# Designing an antibody against a DUF2188 domain protein

The starting design is an antibody Fv that sits against a helical stretch of a DUF2188 domain-containing protein from Actinomycetes and reaches onto a nearby strand and the tail. All structures and binding outcomes here are computed predictions, not measurements.

Target: MAWSWKLEKADGQDAGAAEETFPTRSDAESWLGENWRDLRADGVERVVLLDDGAAVYTMSLDEA

Starting design: VH: QVQLQQSGAEVKKPGSSVKVSCKASGGNFSTNAFSWVRQAPGQGLEWMGGIVLIFDTINYAQKFQGRVTITADESTSTAYMELSSLRSEDTAVYYCAQARFAGYDFDYWGKGTLVTVSS VL: SYVLTQPPSASGTPGQRVAISCSGSNSNIGGYSVHWYQQLPGAAPKLLIYSNNKRPSGVPDRFSGSNSGTSASLAISRLQSEDEADYYCAAGKTLRTPLVFGGGTKVTVL

Modelled complex:
Amino acid sequence: MAWSWKLEKADGQDAGAAEETFPTRSDAESWLGENWRDLRADGVERVVLLDDGAAVYTMSLDEA
Amino acid sequence: QVQLQQSGAEVKKPGSSVKVSCKASGGNFSTNAFSWVRQAPGQGLEWMGGIVLIFDTINYAQKFQGRVTITADESTSTAYMELSSLRSEDTAVYYCAQARFAGYDFDYWGKGTLVTVSS
Amino acid sequence: SYVLTQPPSASGTPGQRVAISCSGSNSNIGGYSVHWYQQLPGAAPKLLIYSNNKRPSGVPDRFSGSNSGTSASLAISRLQSEDEADYYCAAGKTLRTPLVFGGGTKVTVL
């Protein structure tokens, strides 16, 4: 069981997954809080939270 | 791009409560973490607690547990901090501060709300 | 009851390097994400360094942060008169754990 992030660039382009996996949802969400700026610098615009590969939600890293 | 507008200064008596508001403009309110940080005159910064709606997370500093209530209203993009059982040592400037995704890297700060507690 | 300790003051002349330490009440500050805030007189705090050593956009590269595991530090190189302010370290990852501020360091430019 592993939580992870799928990364998406402009126009919905798949940027792969973040290398990190997490034992809990809250660990994954904490990692996002520390790393979203680096993801933005790499061109990531959206992230999808995965629970063993199943999408739970999608969030934009841009302003609303 | 985000601006945080806090409610005005208040003068309170010991034993009463105060509720300070922080209206956010810009950004996505539900994904932003809002913390409350106070500063007594001539003193340092003190984190009181915070809230982020999308992660369903509210947390308080142990010192304020039981006296502080932090809420947020997505429909008005407003975060609130209520401090009860006020004492003279609660006289301080109360700041709201915003970071994304439950963070503590506060990009945006309100201008502060002076709360004065006196007899 | 985790406590962060900073020196209460530091000073330098223009052009010098000033460093401000931040140490935890245990000796393992390396297990924390450390942020630094600048507070100019009469103003709200401003984020200066996040996640130990990263600068937000608009912060000059003469500000740098580090976390050695036993102590965190903010360095101000090429000190300027506008750097006269209070500086606070803060330790915490996210809202799931509490944030703690240091007591602050007043930097005076001589």

Residues are numbered sequentially along each chain. Heavy-chain Phe101 rests in a hydrophobic patch formed by target Leu32, Trp36, Met59 and Leu61, while heavy-chain Arg100 lies against the patch and hydrogen-bonds to the target backbone. Heavy-chain Thr31, Ile54 and Phe55 gather around target Met59. Salt bridges join heavy-chain Asp105 and Asp107 to target Arg37, light-chain Lys54 to target Asp38, and light-chain Arg96 to target Glu29. Each variant is built on and compared with the best design so far, called the template.

1. What do heavy-chain G27S and D105Q do to binding? They are expected to help, and this variant becomes the template. In CDR-H3, Gln105 trades the salt bridge with target Arg37 for a hydrogen bond to the backbone of target Gly33, while heavy-chain position 27 loses a faint contact with target Ala64. An amide can donate a hydrogen bond where a carboxylate cannot, and heavy-chain Asp107 may be partner enough for the arginine.

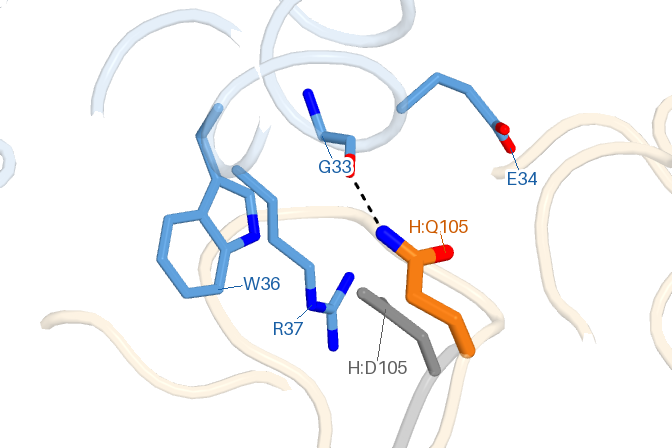
Heavy-chain D105Q, with the old side chain gray, the new one orange, and target Gly33, Glu34, Trp36 and Arg37 blue. Here and below, any dashes link polar atoms that lie close in one sampled model; some don't hold up in repeat predictions, and the text doesn't count them.

2. How does heavy-chain F55Y fare with light-chain Y50Q and K93Y? The variant is predicted to bind better, and all three swaps carry forward. Heavy-chain Tyr55 keeps the ring's packing and adds a hydrogen bond to target Tyr57. Light-chain Gln50 exchanges packing on target Arg37 for a bond to the Glu34 backbone. Light-chain Tyr93 lies against target Ser30 and Glu34, where lysine only grazed Ser30. Any of these could contribute.

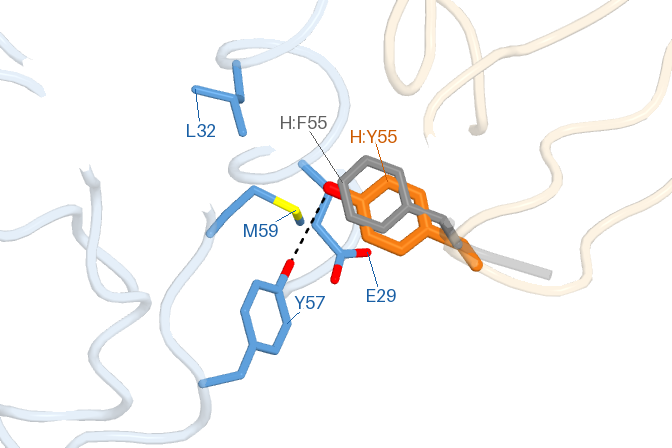
Heavy-chain F55Y beside target Glu29, Leu32, Tyr57 and Met59.

3. What follows from heavy-chain R100Y and F101I with light-chain T94N? The modelled interaction gets much weaker. The variant has no reliable placement, so its contacts are unknown. In the template, heavy-chain Arg100 bonds to the backbone of target Ser60, Leu61 and Asp62, and its neighbor Phe101 covers the hydrophobic patch. Replacing both plausibly disrupts the center of the interface.

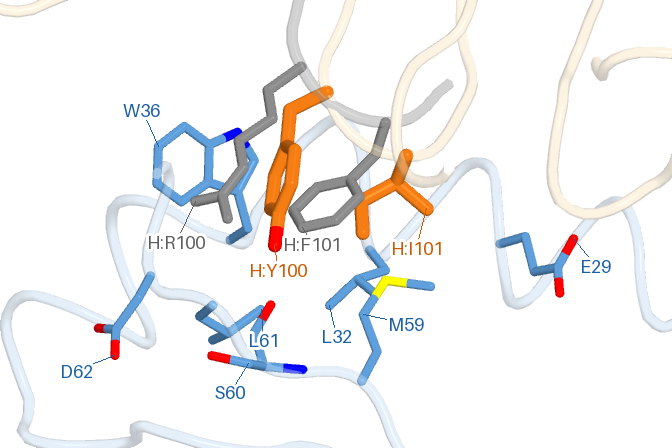
Heavy-chain R100Y and F101I near target Trp36, Met59, Leu61 and Asp62.

4. Do light-chain K54R, Y93W and L95V help or hurt? They are expected to hurt considerably. Light-chain Arg54 keeps the links to target Asn35 and Asp38 and adds one to the Glu34 backbone. Light-chain Trp93, however, finds no stable contact, and Val95 in the same loop trades packing on target Ser26 and Glu29 for a backbone hydrogen bond to Ser30. Lost CDR-L3 packing seems the likelier cause.

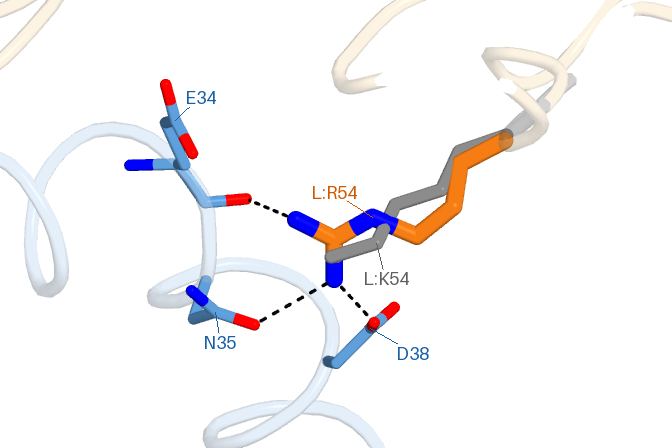
Light-chain K54R with target Glu34, Asn35 and Asp38.

5. What happens when heavy-chain F101I joins light-chain S33L and K54L? Predicted binding is far worse, and no dependable arrangement emerges. Leucine side chains cannot reproduce the hydrogen bond from light-chain Ser33 to target Glu34, or the salt bridge from light-chain Lys54 to target Asp38. The ring in the hydrophobic patch also goes, so both polar and nonpolar losses may matter.

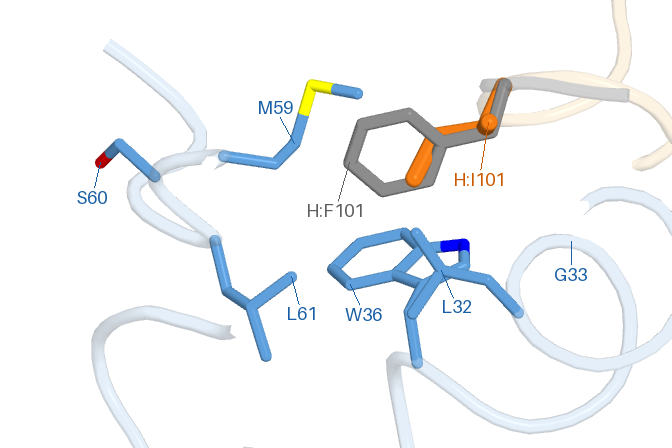
Heavy-chain F101I, laid onto the earlier design's pose, among target Leu32, Trp36, Met59 and Leu61.

6. How about heavy-chain R100M and D107W with light-chain S51G? This variant is predicted to bind much worse. Its position on the target is uncertain, but the chemistry suggests reasons. Methionine lacks arginine's hydrogen-bonding group, tryptophan has no charge to pair with target Arg37, and glycine has no hydroxyl to offer target Glu34.

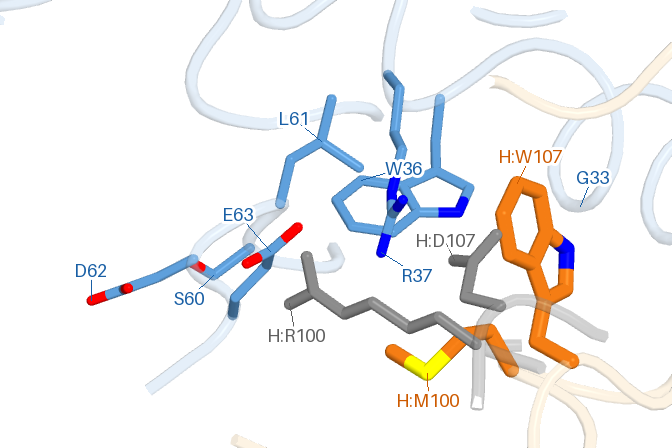
Heavy-chain R100M and D107W near target Trp36, Arg37, Leu61 and Glu63.

7. Where do heavy-chain D107Y and Y108F lead? They weaken the modelled interaction sharply, leaving no trustworthy complex to inspect. In the template, heavy-chain Tyr108 only brushes target Arg37, whereas heavy-chain Asp107 forms a salt bridge with it. Removing the charge is the more plausible cause, although the swaps are not tested separately.

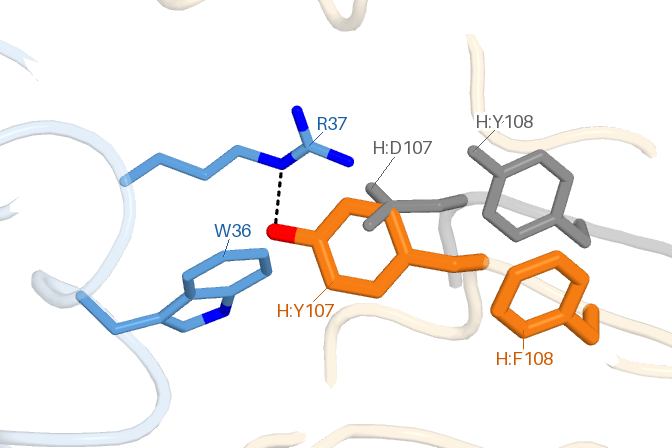
Heavy-chain D107Y and Y108F beside target Trp36 and Arg37.

8. What is the effect of heavy-chain I54G and D107S with light-chain R96K? The set is expected to hurt badly. Light-chain Lys96 preserves the template's salt bridge with target Asp27. Heavy-chain Gly54, though, gives up packing on target Met59, and heavy-chain Ser107 scarcely reaches target Arg37. Heavy-chain Arg100 also loses its hold on target Leu61, suggesting that the disturbance spreads beyond the swapped sites.

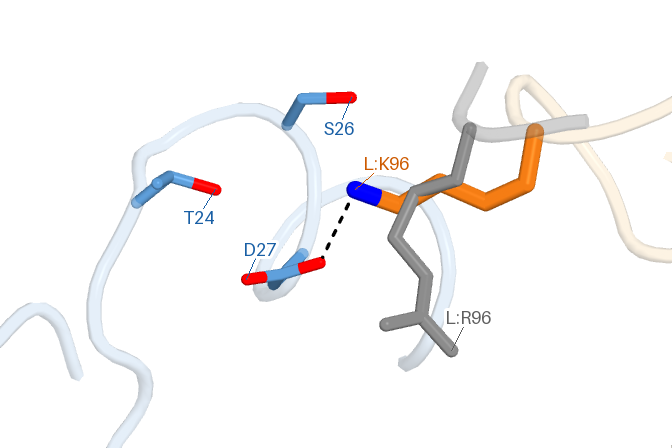
Light-chain R96K with target Thr24, Ser26 and Asp27.

9. What if heavy-chain Y55F and Q105D and light-chain Y93K restore their starting residues? Binding is predicted to be much worse, with no clear placement on the target. The swaps remove the groups that bond to target Tyr57 and the Gly33 backbone, along with the ring against target Ser30 and Glu34. This supports the earlier swaps as a group without singling one out.

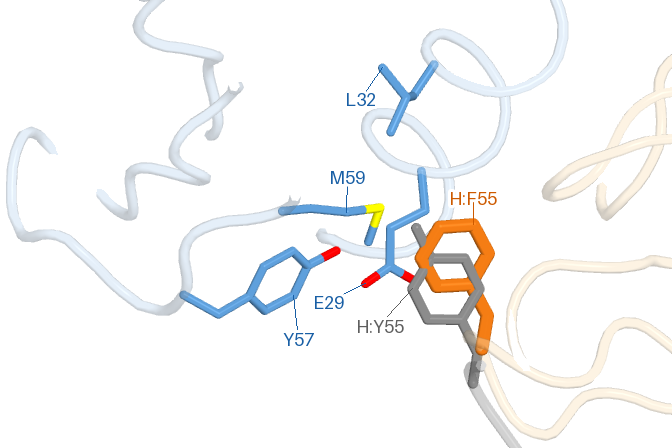
Heavy-chain Y55F beside target Glu29, Leu32, Tyr57 and Met59.

10. How does the template respond to heavy-chain R100K and light-chain S51G? The modelled interaction gets weaker. Heavy-chain Lys100 still lies against target Trp36 and Glu63, but it leaves Leu61 and bonds to the Glu63 backbone instead of that of Ser60 through Asp62. Light-chain Gly51 loses the hydrogen bond to target Glu34. Arginine's broad, forked tip may suit this backbone better than lysine's single amine.

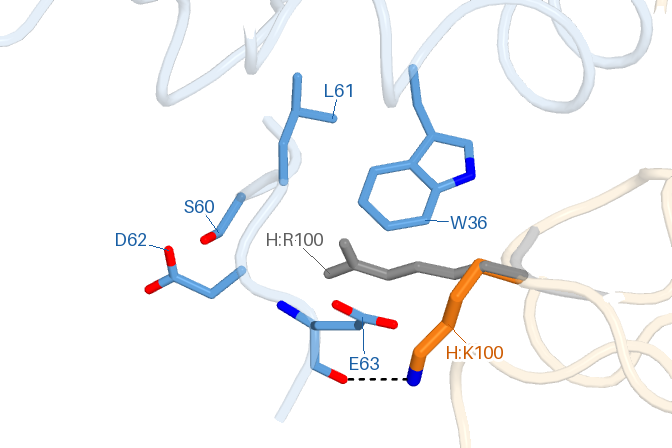
Heavy-chain R100K with target Trp36 and Ser60 through Glu63.

11. What comes of heavy-chain F101M with light-chain L95Q? The pair is predicted to bind far worse. Heavy-chain Met101 reaches target Trp36, Met59 and Leu61 but misses Leu32, and heavy-chain Tyr55 loses its bond to target Tyr57. Light-chain Gln95 replaces packing on target Glu29 with a hydrogen bond. A flexible chain may fill the patch less well than a rigid ring.

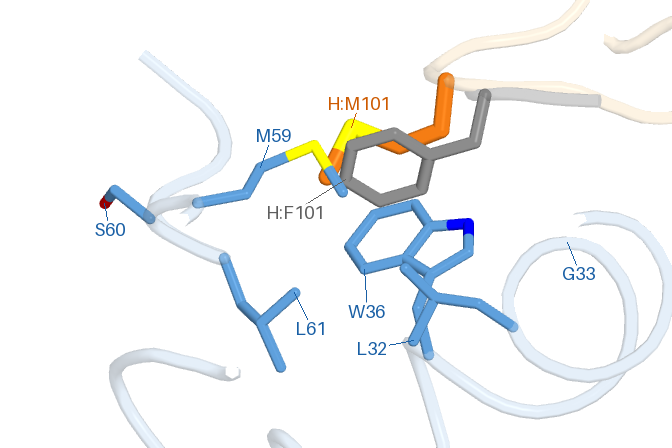
Heavy-chain F101M among target Leu32, Trp36, Met59 and Leu61.

12. Which way do heavy-chain D107E and light-chain G92N move binding? They are expected to hurt. Heavy-chain Glu107 retains the salt bridge with target Arg37, and light-chain position 92 loses only a marginal contact with target Glu34, so these sites explain little. The cost may lie elsewhere, as light-chain Ser51 and Thr94 lose hydrogen bonds to target Glu34 and Ser30, respectively.

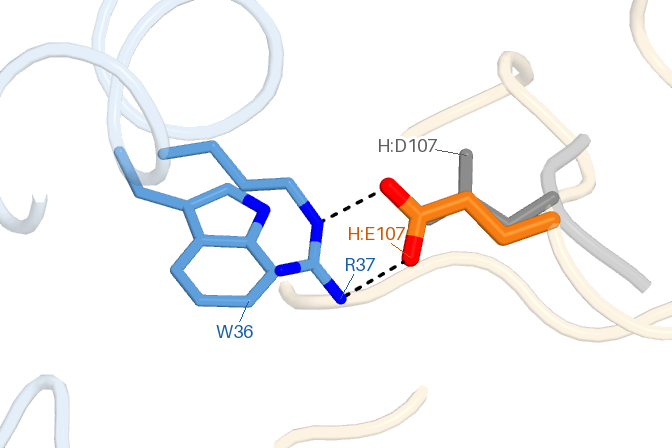
Heavy-chain D107E beside target Trp36 and Arg37.

13. What do heavy-chain Y55F and F101L change? The modelled interaction becomes far weaker. Heavy-chain Phe55 keeps its packing but cannot hydrogen-bond to target Tyr57. Heavy-chain Leu101 touches only target Trp36, abandoning Leu32, Met59 and Leu61. Being hydrophobic seems insufficient for this patch without the breadth to span it, though the missing hydroxyl may share the blame.

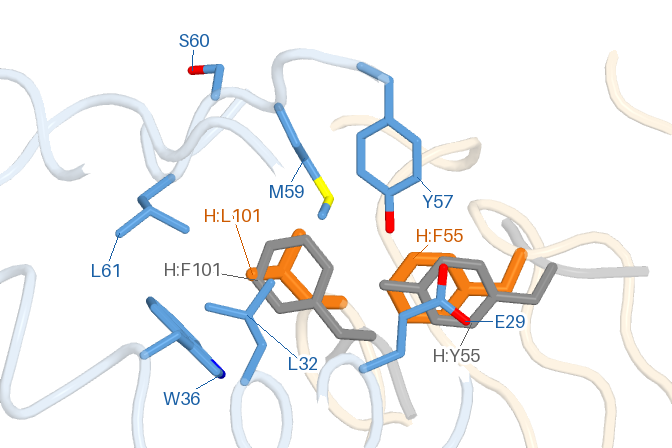
Heavy-chain F101L and Y55F near target Leu32, Trp36, Tyr57, Met59 and Leu61.

14. How do heavy-chain N28D and light-chain S33R compare with the template? Predicted binding is about the same, and the template stays. Light-chain Arg33 turns a hydrogen bond with target Glu34 into a salt bridge, while heavy-chain Asp28 remains at the fringe of target Glu63. Light-chain Ser51 and heavy-chain Gln105 lose their contacts with target Glu34, which may offset the new charge pair.

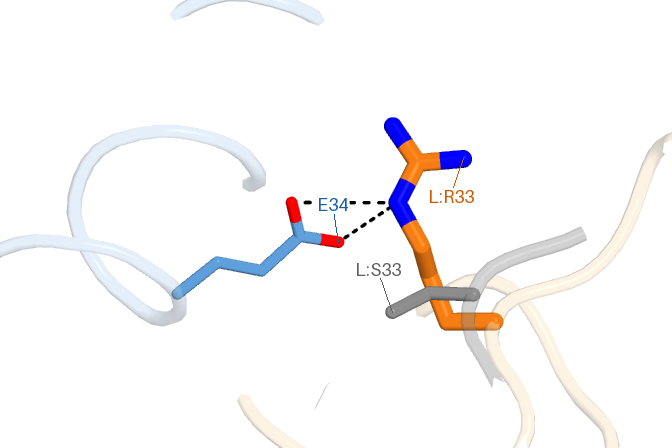
Light-chain S33R with target Glu34.

15. What results from heavy-chain A102L and Q105T? This variant is predicted to bind much worse and cannot be placed with confidence. Heavy-chain Ala102 sits just within reach of target Glu29, Ser30, Gly33 and Glu34, so leucine may crowd the helix. Threonine may also be too short for glutamine's bond to the target Gly33 backbone.

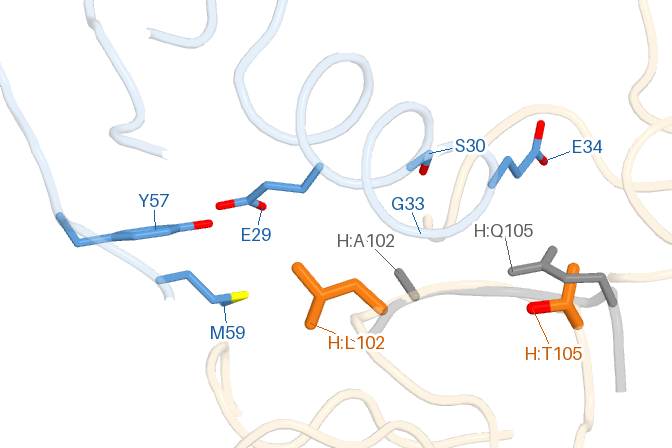
Heavy-chain A102L and Q105T near target Glu29, Ser30, Gly33 and Glu34.

16. And what of light-chain S51Y, Y93A and R96F? They are expected to hurt greatly, and the bound geometry is unresolved. A bulky ring replaces the serine bonded to target Glu34, alanine removes the ring against target Ser30 and Glu34, and phenylalanine cannot form a salt bridge with target Asp27. Each is a possible cause.

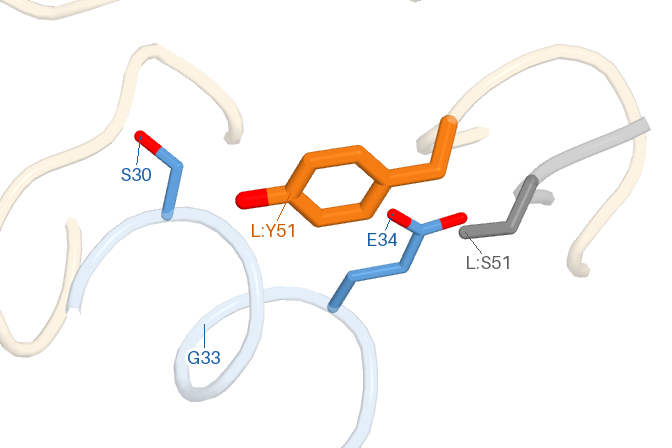
Light-chain S51Y beside target Ser30, Gly33 and Glu34.

17. How do heavy-chain N28I and light-chain L95Y turn out? The modelled interaction gets stronger, making this the new template. Heavy-chain Ile28 lies against target Glu63 and Ala64, where asparagine only skimmed Glu63. Light-chain Tyr95 keeps contact with target Ser26, hydrogen-bonds to Glu29 and uses its backbone to bond to Ser30. Closer fit at both ends of the site appears to outweigh the lost salt bridge between light-chain Arg96 and target Asp27.

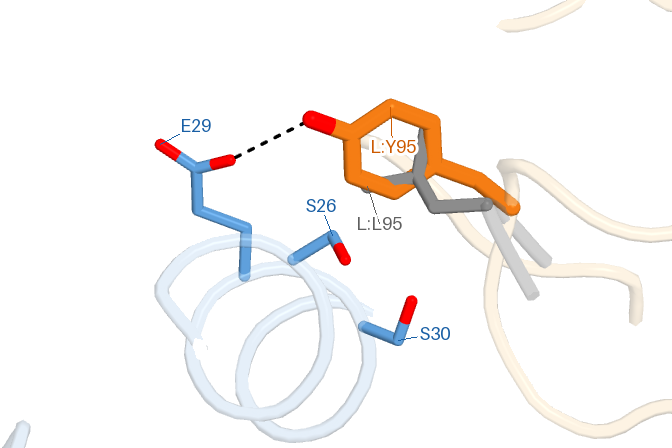
Light-chain L95Y with target Ser26, Glu29 and Ser30.

18. What happens with light-chain T94V and Y95L? The variant is predicted to bind worse, so neither swap is kept. Light-chain Val94 loses threonine's packing on target Ser26 and Asp27. Light-chain Leu95 still packs but makes neither of the tyrosine residue's hydrogen bonds, and light-chain Tyr93 loses its bond to target Asp27. Although the light-chain Arg96 salt bridge returns, this polar end of the helix seems to prefer hydroxyl-bearing partners.

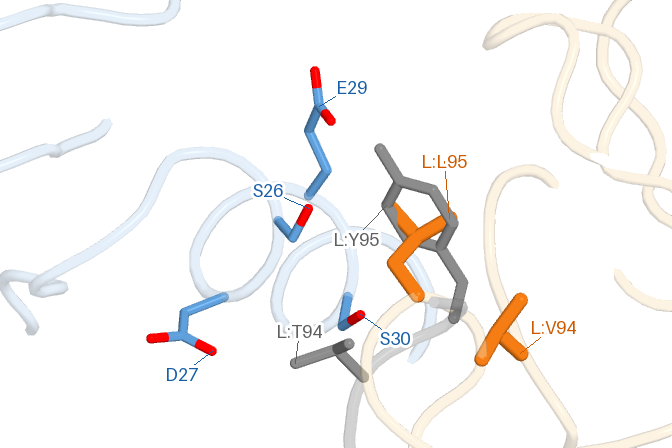
Light-chain Y95L and T94V near target Ser26, Asp27, Glu29 and Ser30.

The best design overall is variant 17, which is predicted to bind far better than the start and has a confidently modelled interface. It carries heavy-chain G27S, N28I, F55Y and D105Q, and light-chain Y50Q, K93Y and L95Y.

Final design: VH: QVQLQQSGAEVKKPGSSVKVSCKASGSIFSTNAFSWVRQAPGQGLEWMGGIVLIYDTINYAQKFQGRVTITADESTSTAYMELSSLRSEDTAVYYCAQARFAGYQFDYWGKGTLVTVSS VL: SYVLTQPPSASGTPGQRVAISCSGSNSNIGGYSVHWYQQLPGAAPKLLIQSNNKRPSGVPDRFSGSNSGTSASLAISRLQSEDEADYYCAAGYTYRTPLVFGGGTKVTVL

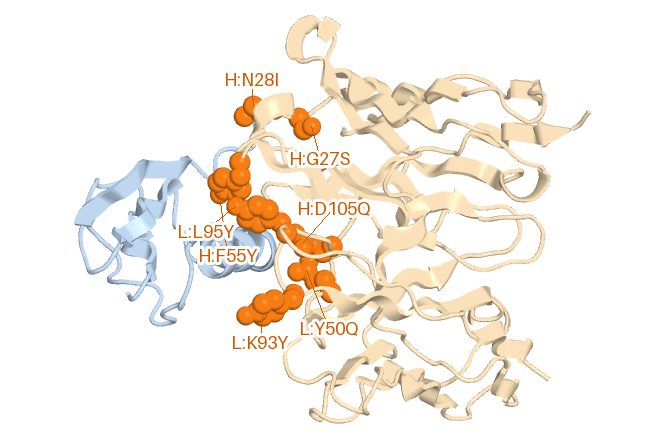
The whole final complex, with the target pale blue, the binder pale orange and side chains that differ from the start as orange spheres.

What does this target want from a binder? Because the swaps come in groups, preferences at single positions are inferences. At the center, the predictions favor heavy-chain Phe101 spanning target Leu32, Trp36, Met59 and Leu61, with heavy-chain Arg100 bonding to the tail's backbone and heavy-chain Asp107 pairing with target Arg37. Around them, they favor hydrophobic heavy-chain Ile28 and Ile54 against the target's tail and Met59, and hydrogen bonds from heavy-chain Tyr55 and Gln105 to target Tyr57 and Gly33, respectively.

Along the acidic helical face, the predictions favor polar partners: light-chain Ser33, Gln50 and Ser51 around target Glu34, a positive charge at light-chain position 54 for target Asp38, and light-chain Tyr93, Thr94 and Tyr95 over target Ser26 through Ser30. They argue against replacing the heavy-chain Phe101 ring with an aliphatic chain, substituting heavy-chain Arg100, neutralizing heavy-chain Asp107, adding bulk at heavy-chain Ala102, or trading the light chain's hydrogen-bonding side chains for purely hydrophobic ones.